Nanobody design against a Cryobacterium frigoriphilum serine hydrolase family protein

Target, a serine hydrolase family protein from Cryobacterium frigoriphilum: MKTSTTLDDAHSIRRVVIVPGYGAAPASHWFPWLREALAESGIEAIVVELPTPNDPQTSAWQSAVRAALGTPHESTWVVTHSLGGITALRVLAAITGEWRLGGLVLVAGFTGPLAALPTLDEYLTADVDVERLAPNIGVRVLIRSDNDVFVPPLASEQLAHRLDAEIAIQPGAGHFLAEDGVTALPLVLDVLRLQLR

Starting nanobody, numbered sequentially along the chain: QVQLVESGGGLVQAGGSLRLSCAASGSFGNVYIMGWYRQAPGKQRELVATIITGIGTEYADSVKGRFTISRDNAKNTVYLQMNSLKPEDTAVYYCRHLVRIGGTYGDYWGQGTQVTVSS

A model of the two together, with the target as the first chain:
Amino acid sequence: MKTSTTLDDAHSIRRVVIVPGYGAAPASHWFPWLREALAESGIEAIVVELPTPNDPQTSAWQSAVRAALGTPHESTWVVTHSLGGITALRVLAAITGEWRLGGLVLVAGFTGPLAALPTLDEYLTADVDVERLAPNIGVRVLIRSDNDVFVPPLASEQLAHRLDAEIAIQPGAGHFLAEDGVTALPLVLDVLRLQLR
Amino acid sequence: QVQLVESGGGLVQAGGSLRLSCAASGSFGNVYIMGWYRQAPGKQRELVATIITGIGTEYADSVKGRFTISRDNAKNTVYLQMNSLKPEDTAVYYCRHLVRIGGTYGDYWGQGTQVTVSS
């Protein structure tokens, strides 16, 4: 009889910070499902409430994420959706001193402008040195679908390459919205539980 | 590129048994997770049973002792033996495989098979 390696290993997950994207709230999409699933395993999960979700403001969004993240630890994981990805990366990049993060899961992540969403161009202009972050993050996974109408596969794959992240594909998930039928996302939970690398 | 086809669903009286099969086809690498999920009307999809390669099996509390997951690697097939069925087990049952293909992970799901348990 085998036990899960993630549950019996030296590195346990104690808390997860969930960072939504453009236009989303803590009750959106799969975020409540993930919070409940983690709570069943004794893992604290916080879904960040981003101010003015339809009008992203760099300083305000980073402040909200930084407050929820606190001091990252190897037992801390961050799960992001869409625009929340670059937001979390910016917060991590701004940390001074030594830090560790147990893992980072980027669902439909990207860092550059999207032709389908030009209203985000201004938010996306600030550079972030993604490559510098990888050594501080234990497990790095980007999840994409094969039919996202907003984020081209290349945009997500370029981010995964820069972050030296594993790529996992969820066919048919669109942009991972409730409107795409995505109100649960077991793949994220498996990445966390098994620490897929 | 990977297709999952479930079979074995149907109507059964409470206390009865069914065996679900899920055949996988296509070109793929290692299968990391083979599993069964279910979704009843108006509810979210929930885990029933999984085999996690190199780790073991896991069951939802509601099915422990009644359901058994197994696999036949030669046939690329995973099974769910369901005994002592209850009306609460009524749902669409989905097969799921998490595989590694060409340096990425792929999370594949079947179309689902209906299981209906009458009292």
């Amino acid at each position: 009889m085998k036990t899960s390696t993630t549950l019996d290993d030296a590195h346990s997950i104690r808390r997860v910070v969930i960072v939504p994207g453009y236009g989303a709230a803590p009750a959106s999409h799969w975020f409540p499902w993930l919070r409940e699933a983690l709570a069943e395993s004794g893992i604290e999960a916080i879904v960040v409430e981003l101010p003015t979700p339809n009008d992203p403001q760099t300083s305000a969004w980073q402040s909200a994420v930084r407050a929820a993240l606190g001091t990252p630890h190897e037992s801390t994981w961050v799960v992001t959706h869409s625009l929340g990805g670059i937001t979390a990366l910016r917060v991590l990049a701004a940390i001074t001193g030594e830090w560790r993060l147990g893992g980072l899961v980027l669902v439909a992540g990207f860092t550059g402008p999207l032709a389908a969403l030009p209203t985000l161009d201004e938010y996306l202009t600030a550079d972030v040195d993604v490559e510098r972050l990888a050594p501080n993050i234990g497990v790095r996974v980007l999840i994409r679908s094969d039919n996202d109408v907003f984020v081209p596969p290349l945009a997500s794959e370029q981010l995964a390459h820069r972050l030296d992240a594993e790529i996992a594909i969820q066919p048919g998930a669109g942009h991972f919205l409730a409107e795409d039928g995505v109100t649960a996302l077991p793949l994220v939970l498996d990445v966390l539980r098994l620490q897929l690398r | 590129q990977v297709q999952l086809v479930e079979s074995g669903g149907g109507l059964v009286q409470a206390g009865g048994s069914l065996r679900l099969s899920c055949a996988a086809s296509g070109s793929f690498g290692n299968v990391y997770i083979m599993g069964w999920y279910r979704q009843a009307p108006g509810k979210q999809r929930e885990l029933v049973a999984t085999i996690i390669t190199g780790i073991g099996t896991e069951y939802a509390d509601s099915v422990k002792g009644r359901f058994t997951i197994s696999r036949d690697n030669a046939k690329n097939t995973v099974y769910l033996q369901m005994n002592s069925l209850k009306p609460e087990d009524t749902a669409v049952y989905y097969c799921r495989h998490l595989v590694r293909i060409g340096g990425t992970y792929g999370d594949y799901w079947g179309q689902g098979t209906q299981v209906t348990v009458s009292s």

All structures and effects described here come from computational prediction, and real binding may differ.

Candidate 1. Arg100Ser+Tyr105Trp alters CDR3 of the starting nanobody, which serves as the reference, or best design so far. Arg100 forms a salt bridge with target Glu166, while Tyr105 makes backbone hydrogen bonds to target strand residues Ile167 and Ile169 and touches Ala168 and Leu196. The candidate is predicted to bind much more weakly. No reliable binding position emerges; the lost charge pair, the bulkier ring or both may be responsible.

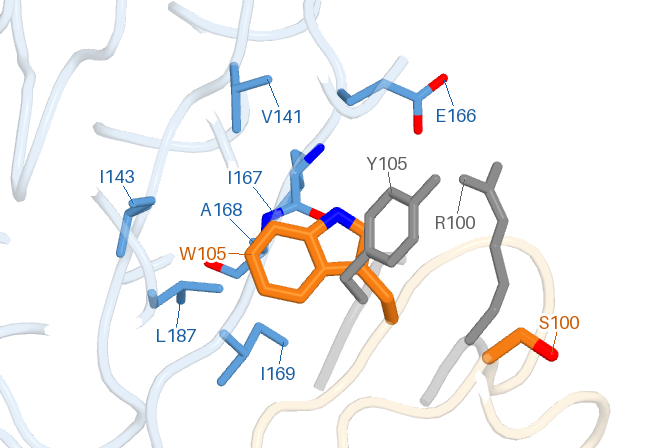
Arg100Ser+Tyr105Trp overlaid on the reference pose near target Glu166 to Ile169, with old side chains gray, new ones orange and target residues blue. Only one of the repeated predictions is pictured each time, with dashes for its possible hydrogen bonds; some don't hold up in repeat predictions, and the text doesn't count them.

Candidate 2. Ile33Tyr+Arg96Asn replaces a CDR1 isoleucine lying against target helix residues Asp190 and Leu194, and a CDR3 arginine salt-bridged to the same Asp190. The pair is predicted to diminish binding greatly. The new contacts are uncertain, but asparagine cannot supply the positive charge, and tyrosine may crowd the helix.

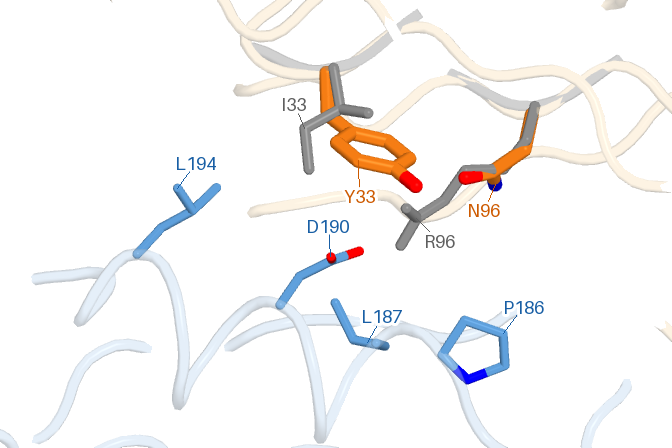
Ile33Tyr+Arg96Asn overlaid on the reference pose near target Asp190 and Leu194.

Candidate 3. Ile55Ser+Thr104Tyr changes a CDR2 residue that only grazes target Thr3 to Thr5 and Leu194, and a CDR3 residue resting on target Ile167. This design is predicted to bind more tightly and becomes the reference. Ser55 has no persistent contact, whereas Tyr104 covers target Ile167 and Ile169 and hydrogen-bonds to Glu157. A ring that shields hydrophobic side chains and reaches an acid with its hydroxyl plausibly helps, though the two replacements are not tested separately.

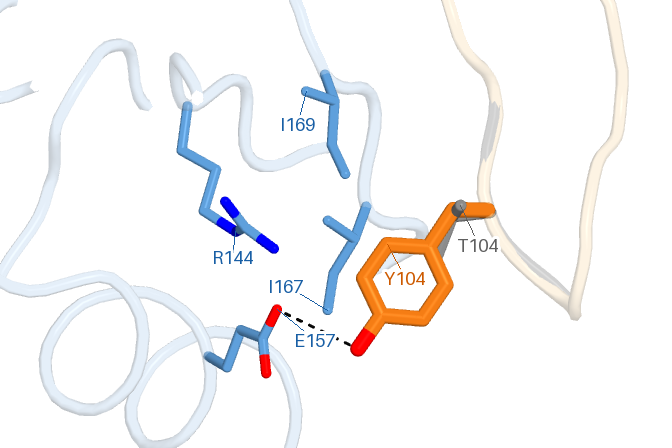
Thr104Tyr with target Glu157, Ile167 and Ile169.

Candidate 4. Thr53Ile+Glu58Asp falls in CDR2, where Thr53 has no lasting target contact and Glu58 forms a salt bridge with target Arg193. Predicted binding is much weaker than for the reference. Ile53 finds no partner, and Asp58 merely brushes target Thr5. Binder Tyr105 gains contact with target Glu166, but binder Tyr32 and Leu98 lose target Leu196 and Leu187, respectively. Aspartate keeps the charge yet may be too short for the bridge.

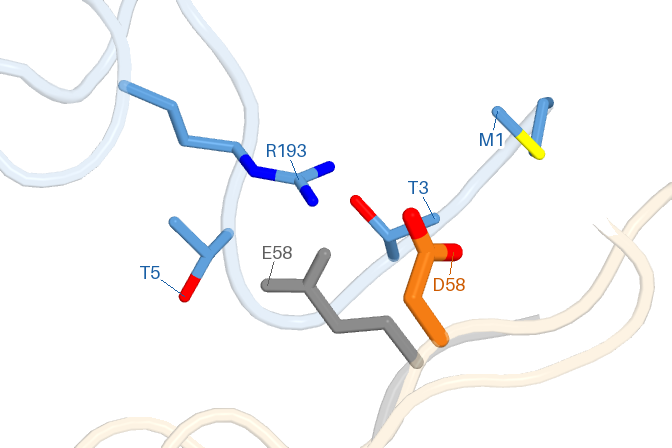
Glu58Asp with target Thr5 and Arg193.

Candidate 5. Glu58Arg+Tyr108Leu replaces the partner of target Arg193 and a CDR3 ring lying on target Pro171. The nanobody is predicted to bind far more weakly, and it cannot be placed with confidence. Repulsion between the two arginines is a likely cause, and losing the ring against proline may add to it.

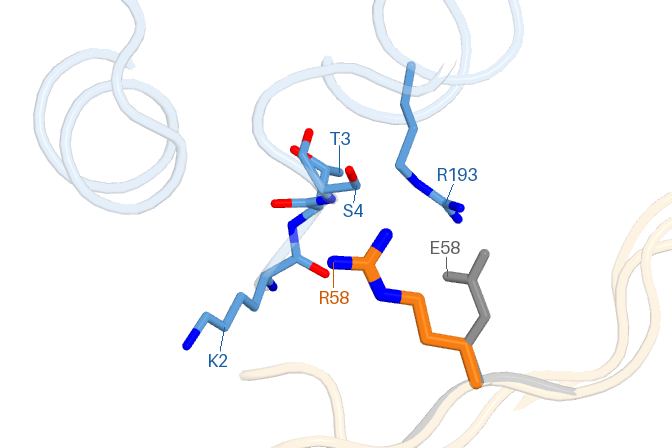
Glu58Arg overlaid on the reference pose near target Arg193.

Candidate 6. Tyr104Phe+Tyr105Asn changes neighboring CDR3 residues. Tyr104 contacts target Glu157, Ile167 and Ile169; Tyr105 pairs with the target strand, touches Ala168 and Leu196, and hydrogen-bonds to the backbone of target Arg197. Together the replacements are predicted to diminish binding sharply. There is no dependable pose to inspect, but phenylalanine lacks the hydroxyl for Glu157, and asparagine probably gives up hydrophobic packing.

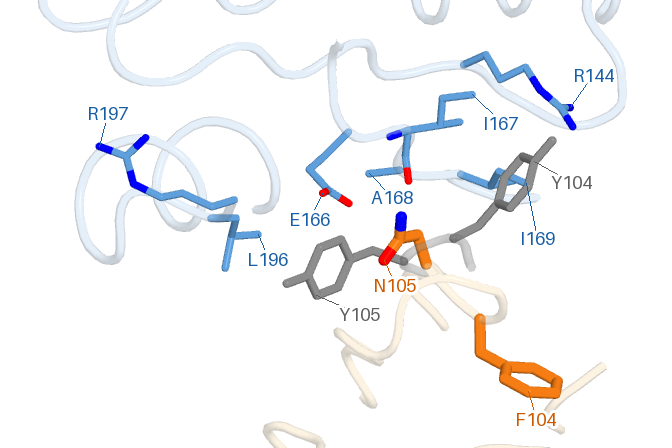
Tyr104Phe+Tyr105Asn overlaid on the reference pose near target Ile167, Ala168, Ile169 and Leu196.

Candidate 7. Ile33Asn+Tyr104His affects the isoleucine on target Asp190 and Leu194 and the tyrosine spanning target Glu157, Ile167 and Ile169. Much weaker binding is predicted, with the arrangement of the complex left unclear. Both replacements reduce hydrophobic surface, and histidine may fall short of Glu157.

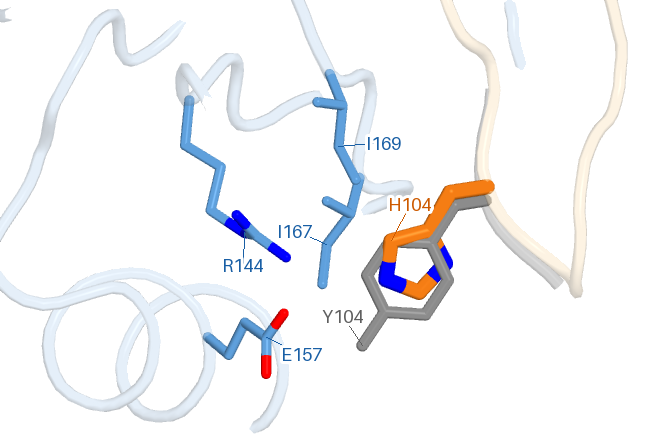
Tyr104His with target Glu157, Ile167 and Ile169.

Candidate 8. Arg100Tyr+Tyr104Asp exchanges the arginine paired with target Glu166 and the tyrosine bonded to target Glu157. The candidate is predicted to bind much more weakly. Its contacts cannot be assigned, though removing a positive charge and adding a negative one near two target glutamates is likely to be unfavorable.

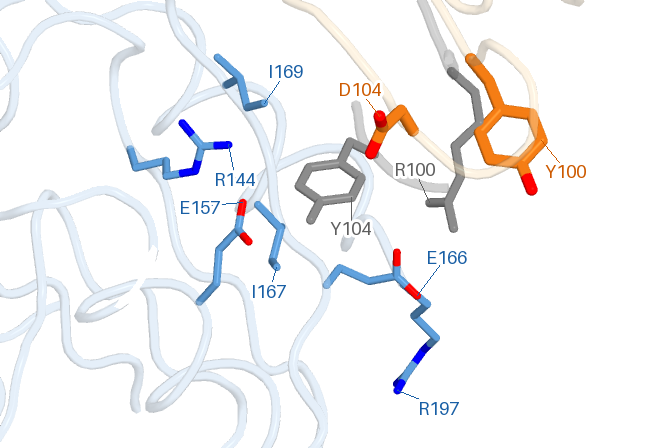
Arg100Tyr+Tyr104Asp overlaid on the reference pose near target Glu157 and Glu166.

Candidate 9. Asn30Gly+Gly106Val changes a CDR1 asparagine with no regular target contact and a CDR3 glycine that just skims target Ile169. The pair is predicted to boost binding, and both replacements join the reference. Val106 now rests against target Ile169 and Pro171, while Gly30 remains without a partner. Valine plausibly fills unused space, although an effect of glycine on the shape of CDR1 cannot be excluded.

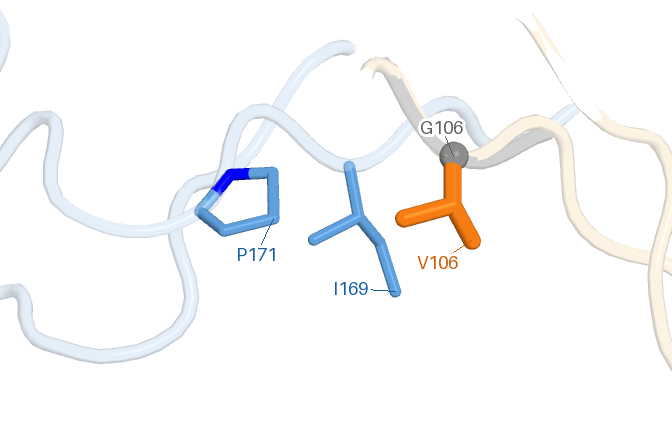
Gly106Val with target Ile169 and Pro171.

Candidate 10. Tyr105Met+Asp107Val replaces two residues whose backbones pair with the target strand. Tyr105 also touches target Ala168 and Leu196, and Asp107 touches target Gln170 and Leu187. Predicted to bind more tightly, this design becomes the reference. The backbone bonds persist, with Met105 on target Ala168 and Val107 on target Leu187. The nanobody shifts: its Ile52 moves from target Leu194 to Arg193, its Ser55 reaches target Arg197, and its Tyr32 and Gln44 leave target Leu196 and Trp33, respectively. Flexible methionine and uncharged valine may suit this hydrophobic patch better, but their effects cannot be separated.

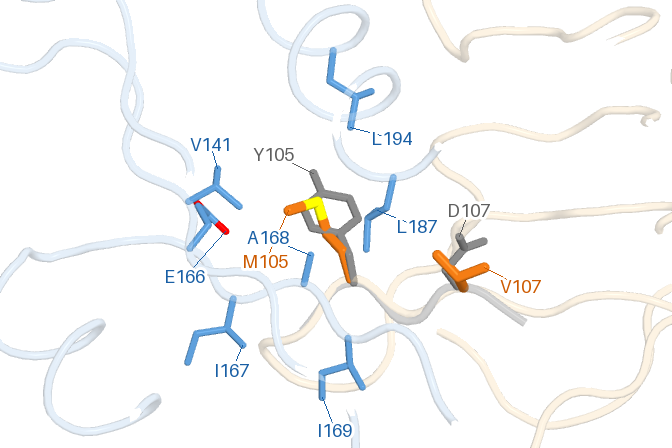
Tyr105Met+Asp107Val with target Ile167, Ala168, Ile169 and Leu187.

Candidate 11. Glu58Val+Tyr104Trp changes the glutamate bridged to target Arg193 and the tyrosine hydrogen-bonded to target Glu157. The combination is predicted to diminish binding. Val58 touches target Thr6 instead, and Trp104 still covers target Glu157, Ile167 and Ile169 but makes no hydrogen bond. Binder Val107 gains target Gln170, while binder Ser55 loses target Arg197. Packing apparently does not make up for the missing polar interactions.

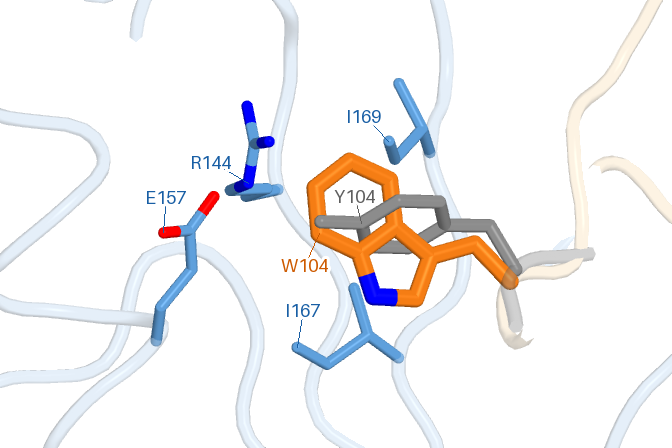
Tyr104Trp with target Glu157, Ile167 and Ile169.

Candidate 12. Leu98Tyr+Val106Leu enlarges two CDR3 side chains, which lie against target Leu187 and Pro171, respectively. The design is predicted to bind far more weakly than the reference. No trustworthy placement is found, so crowding at one or both sites is only a possible explanation.

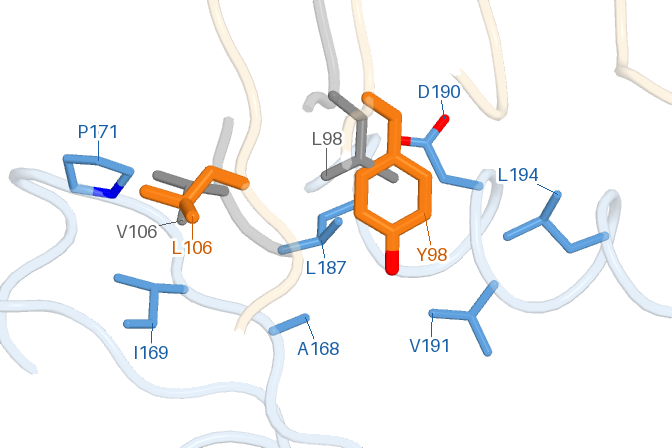
Leu98Tyr+Val106Leu with target Ile169, Pro171 and Leu187.

Candidate 13. Thr50Trp+Met105Ile replaces a CDR2 threonine in marginal contact with target Arg193 and the strand-paired methionine on target Ala168. A large drop in binding is predicted. Trp50 lies against target Arg193 and Ile105 keeps the methionine's contacts, but binder Val107 loses target Leu187. These modest changes do not readily explain the size of the effect; the bulk of tryptophan or the branching of isoleucine may disturb the fit.

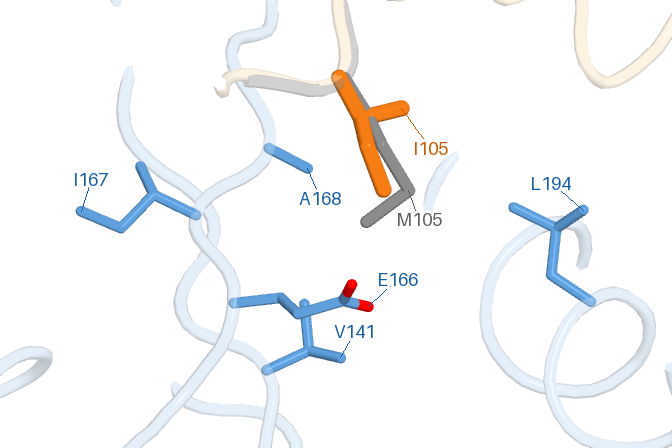
Met105Ile with target Val141, Ile167 and Ala168.

Candidate 14. Ile33Phe+Tyr104His changes the isoleucine against target Asp190 and Leu194 and the tyrosine against target Glu157, Ile167 and Ile169. The replacements are predicted to diminish binding greatly. Phe33 adds contact with target Arg193, while His104 keeps the target isoleucines but loses Glu157. Binder Ile52 leaves target Arg193, and binder Val107 trades target Leu187 for Gln170. The missing bond to Glu157 probably contributes, perhaps alongside displacement by the larger residue at 33.

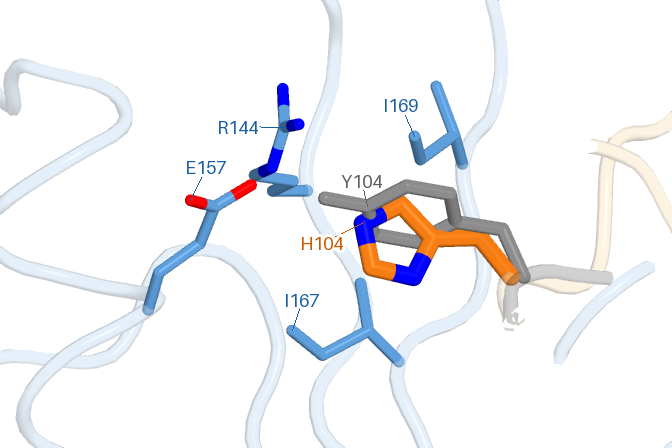
Tyr104His with target Arg144, Glu157, Ile167 and Ile169.

Candidate 15. Tyr32Leu+Ile33Phe alters two CDR1 residues that touch target Leu194, with Ile33 also meeting target Asp190. This candidate is predicted to bind more weakly. Leu32 scarcely reaches Leu194, although Phe33 again adds target Arg193 and binder Arg100 regains its salt bridge with target Glu166. Looser packing at 32 or a poor fit at 33 may outweigh those gains. The milder loss than in candidate 14 is consistent with a benefit from keeping Tyr104.

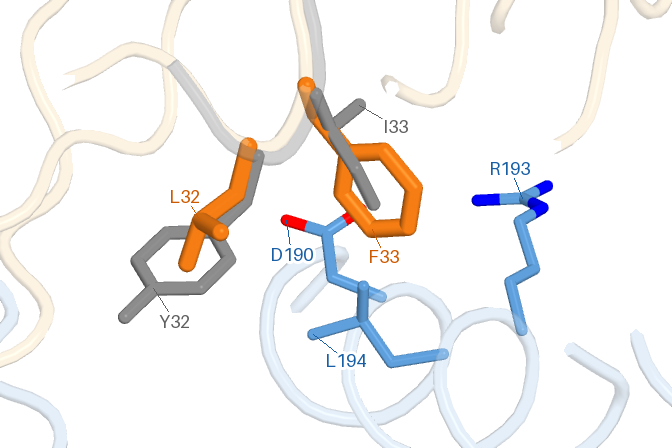
Tyr32Leu+Ile33Phe with target Asp190, Arg193 and Leu194.

Candidate 16. Tyr32Asp+Val107Ser replaces the tyrosine on target Leu194 and the valine that touches target Leu187 and bonds to the backbone of target Ile169. Binding is predicted to be weaker than for the reference. Those contacts survive, Ser107 adds hydrogen bonding to target Gln170, and binder Gln44 and Trp109 pick up target Trp33 and Pro186, respectively. The contacts alone do not explain the loss, but burying polar groups against leucines may cost more than the new bonds return.

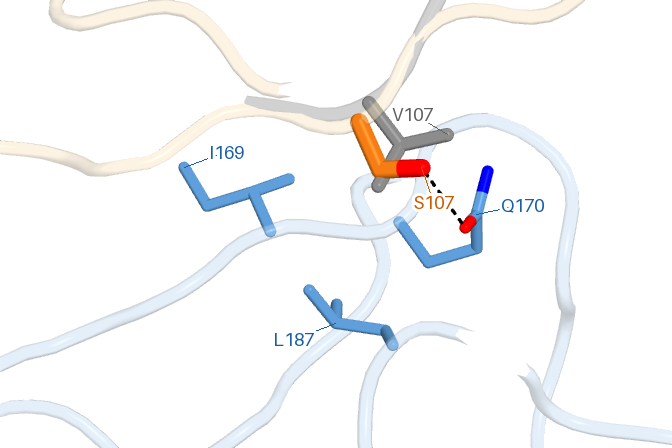
Val107Ser with target Ile169, Gln170 and Leu187.

Candidate 17. Arg96Leu+Tyr104Arg exchanges the arginine paired with target Asp190 and the tyrosine covering target Glu157, Ile167 and Ile169. The nanobody is predicted to bind much more weakly, and its position is unresolved. Leucine cannot form the salt bridge, and arginine at 104, though complementary in charge to Glu157, may be a poor substitute for a ring over the isoleucines.

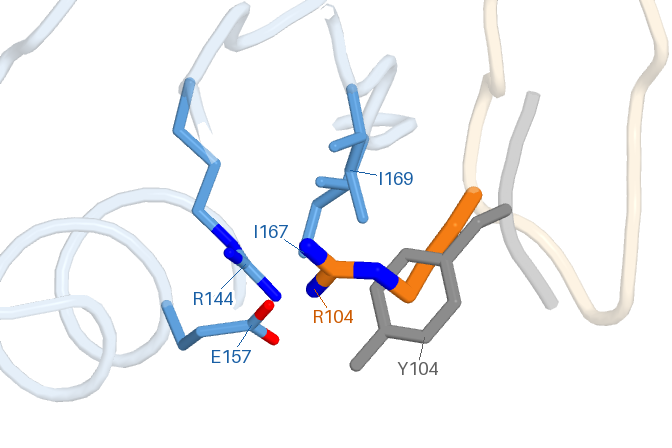
Tyr104Arg overlaid on the reference pose near target Arg144, Glu157, Ile167 and Ile169.

The best design overall is candidate 10, which carries Asn30Gly+Ile55Ser+Thr104Tyr+Tyr105Met+Gly106Val+Asp107Val. It is predicted to bind much more tightly than the starting nanobody, and its interface is modelled with confidence.

Final sequence: QVQLVESGGGLVQAGGSLRLSCAASGSFGGVYIMGWYRQAPGKQRELVATIITGSGTEYADSVKGRFTISRDNAKNTVYLQMNSLKPEDTAVYYCRHLVRIGGYMVVYWGQGTQVTVSS

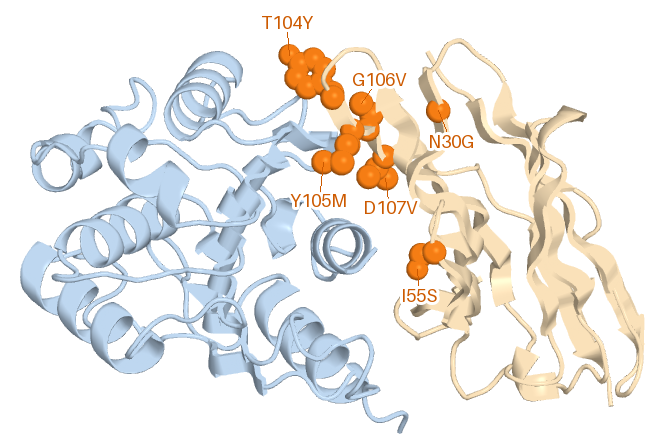
The whole final complex, with the target pale blue, the binder pale orange and side chains that differ from the start as orange spheres.

Against this target, the predictions favor a CDR3 that pairs with the strand at Ile167 and Ile169 through the backbones of binder positions 105 and 107. Along this stretch they favor moderately sized hydrophobic side chains: Met105 on target Ala168, Val106 on target Pro171 and Val107, together with Leu98, on target Leu187. At binder position 104 they favor tyrosine, which both covers the target isoleucines and hydrogen-bonds to Glu157.

On the target helix, the favored designs keep complementary charges, with binder Arg96 facing Asp190 and binder Glu58 facing Arg193. Binder Tyr32 and Ile33 cover target Leu194, and binder Ile52 lies against target Arg193 and Arg197. Framework residues complete the interface, with Tyr37 on target Pro186 and Gln44 hydrogen-bonded to target Thr183.

The predictions disfavor designs that remove either helix salt bridge, shorten the acid at 58 or replace Tyr104. They also disfavor those with large rings at 33, 50 or 98, isoleucine or tryptophan at 105, or small polar residues at 32, 33, 105 or 107. Because every candidate changes two positions, each single-residue preference is an inference. Overall, the predictions favor preserved strand pairing, matched charges and snug hydrophobic packing over simply adding contacts.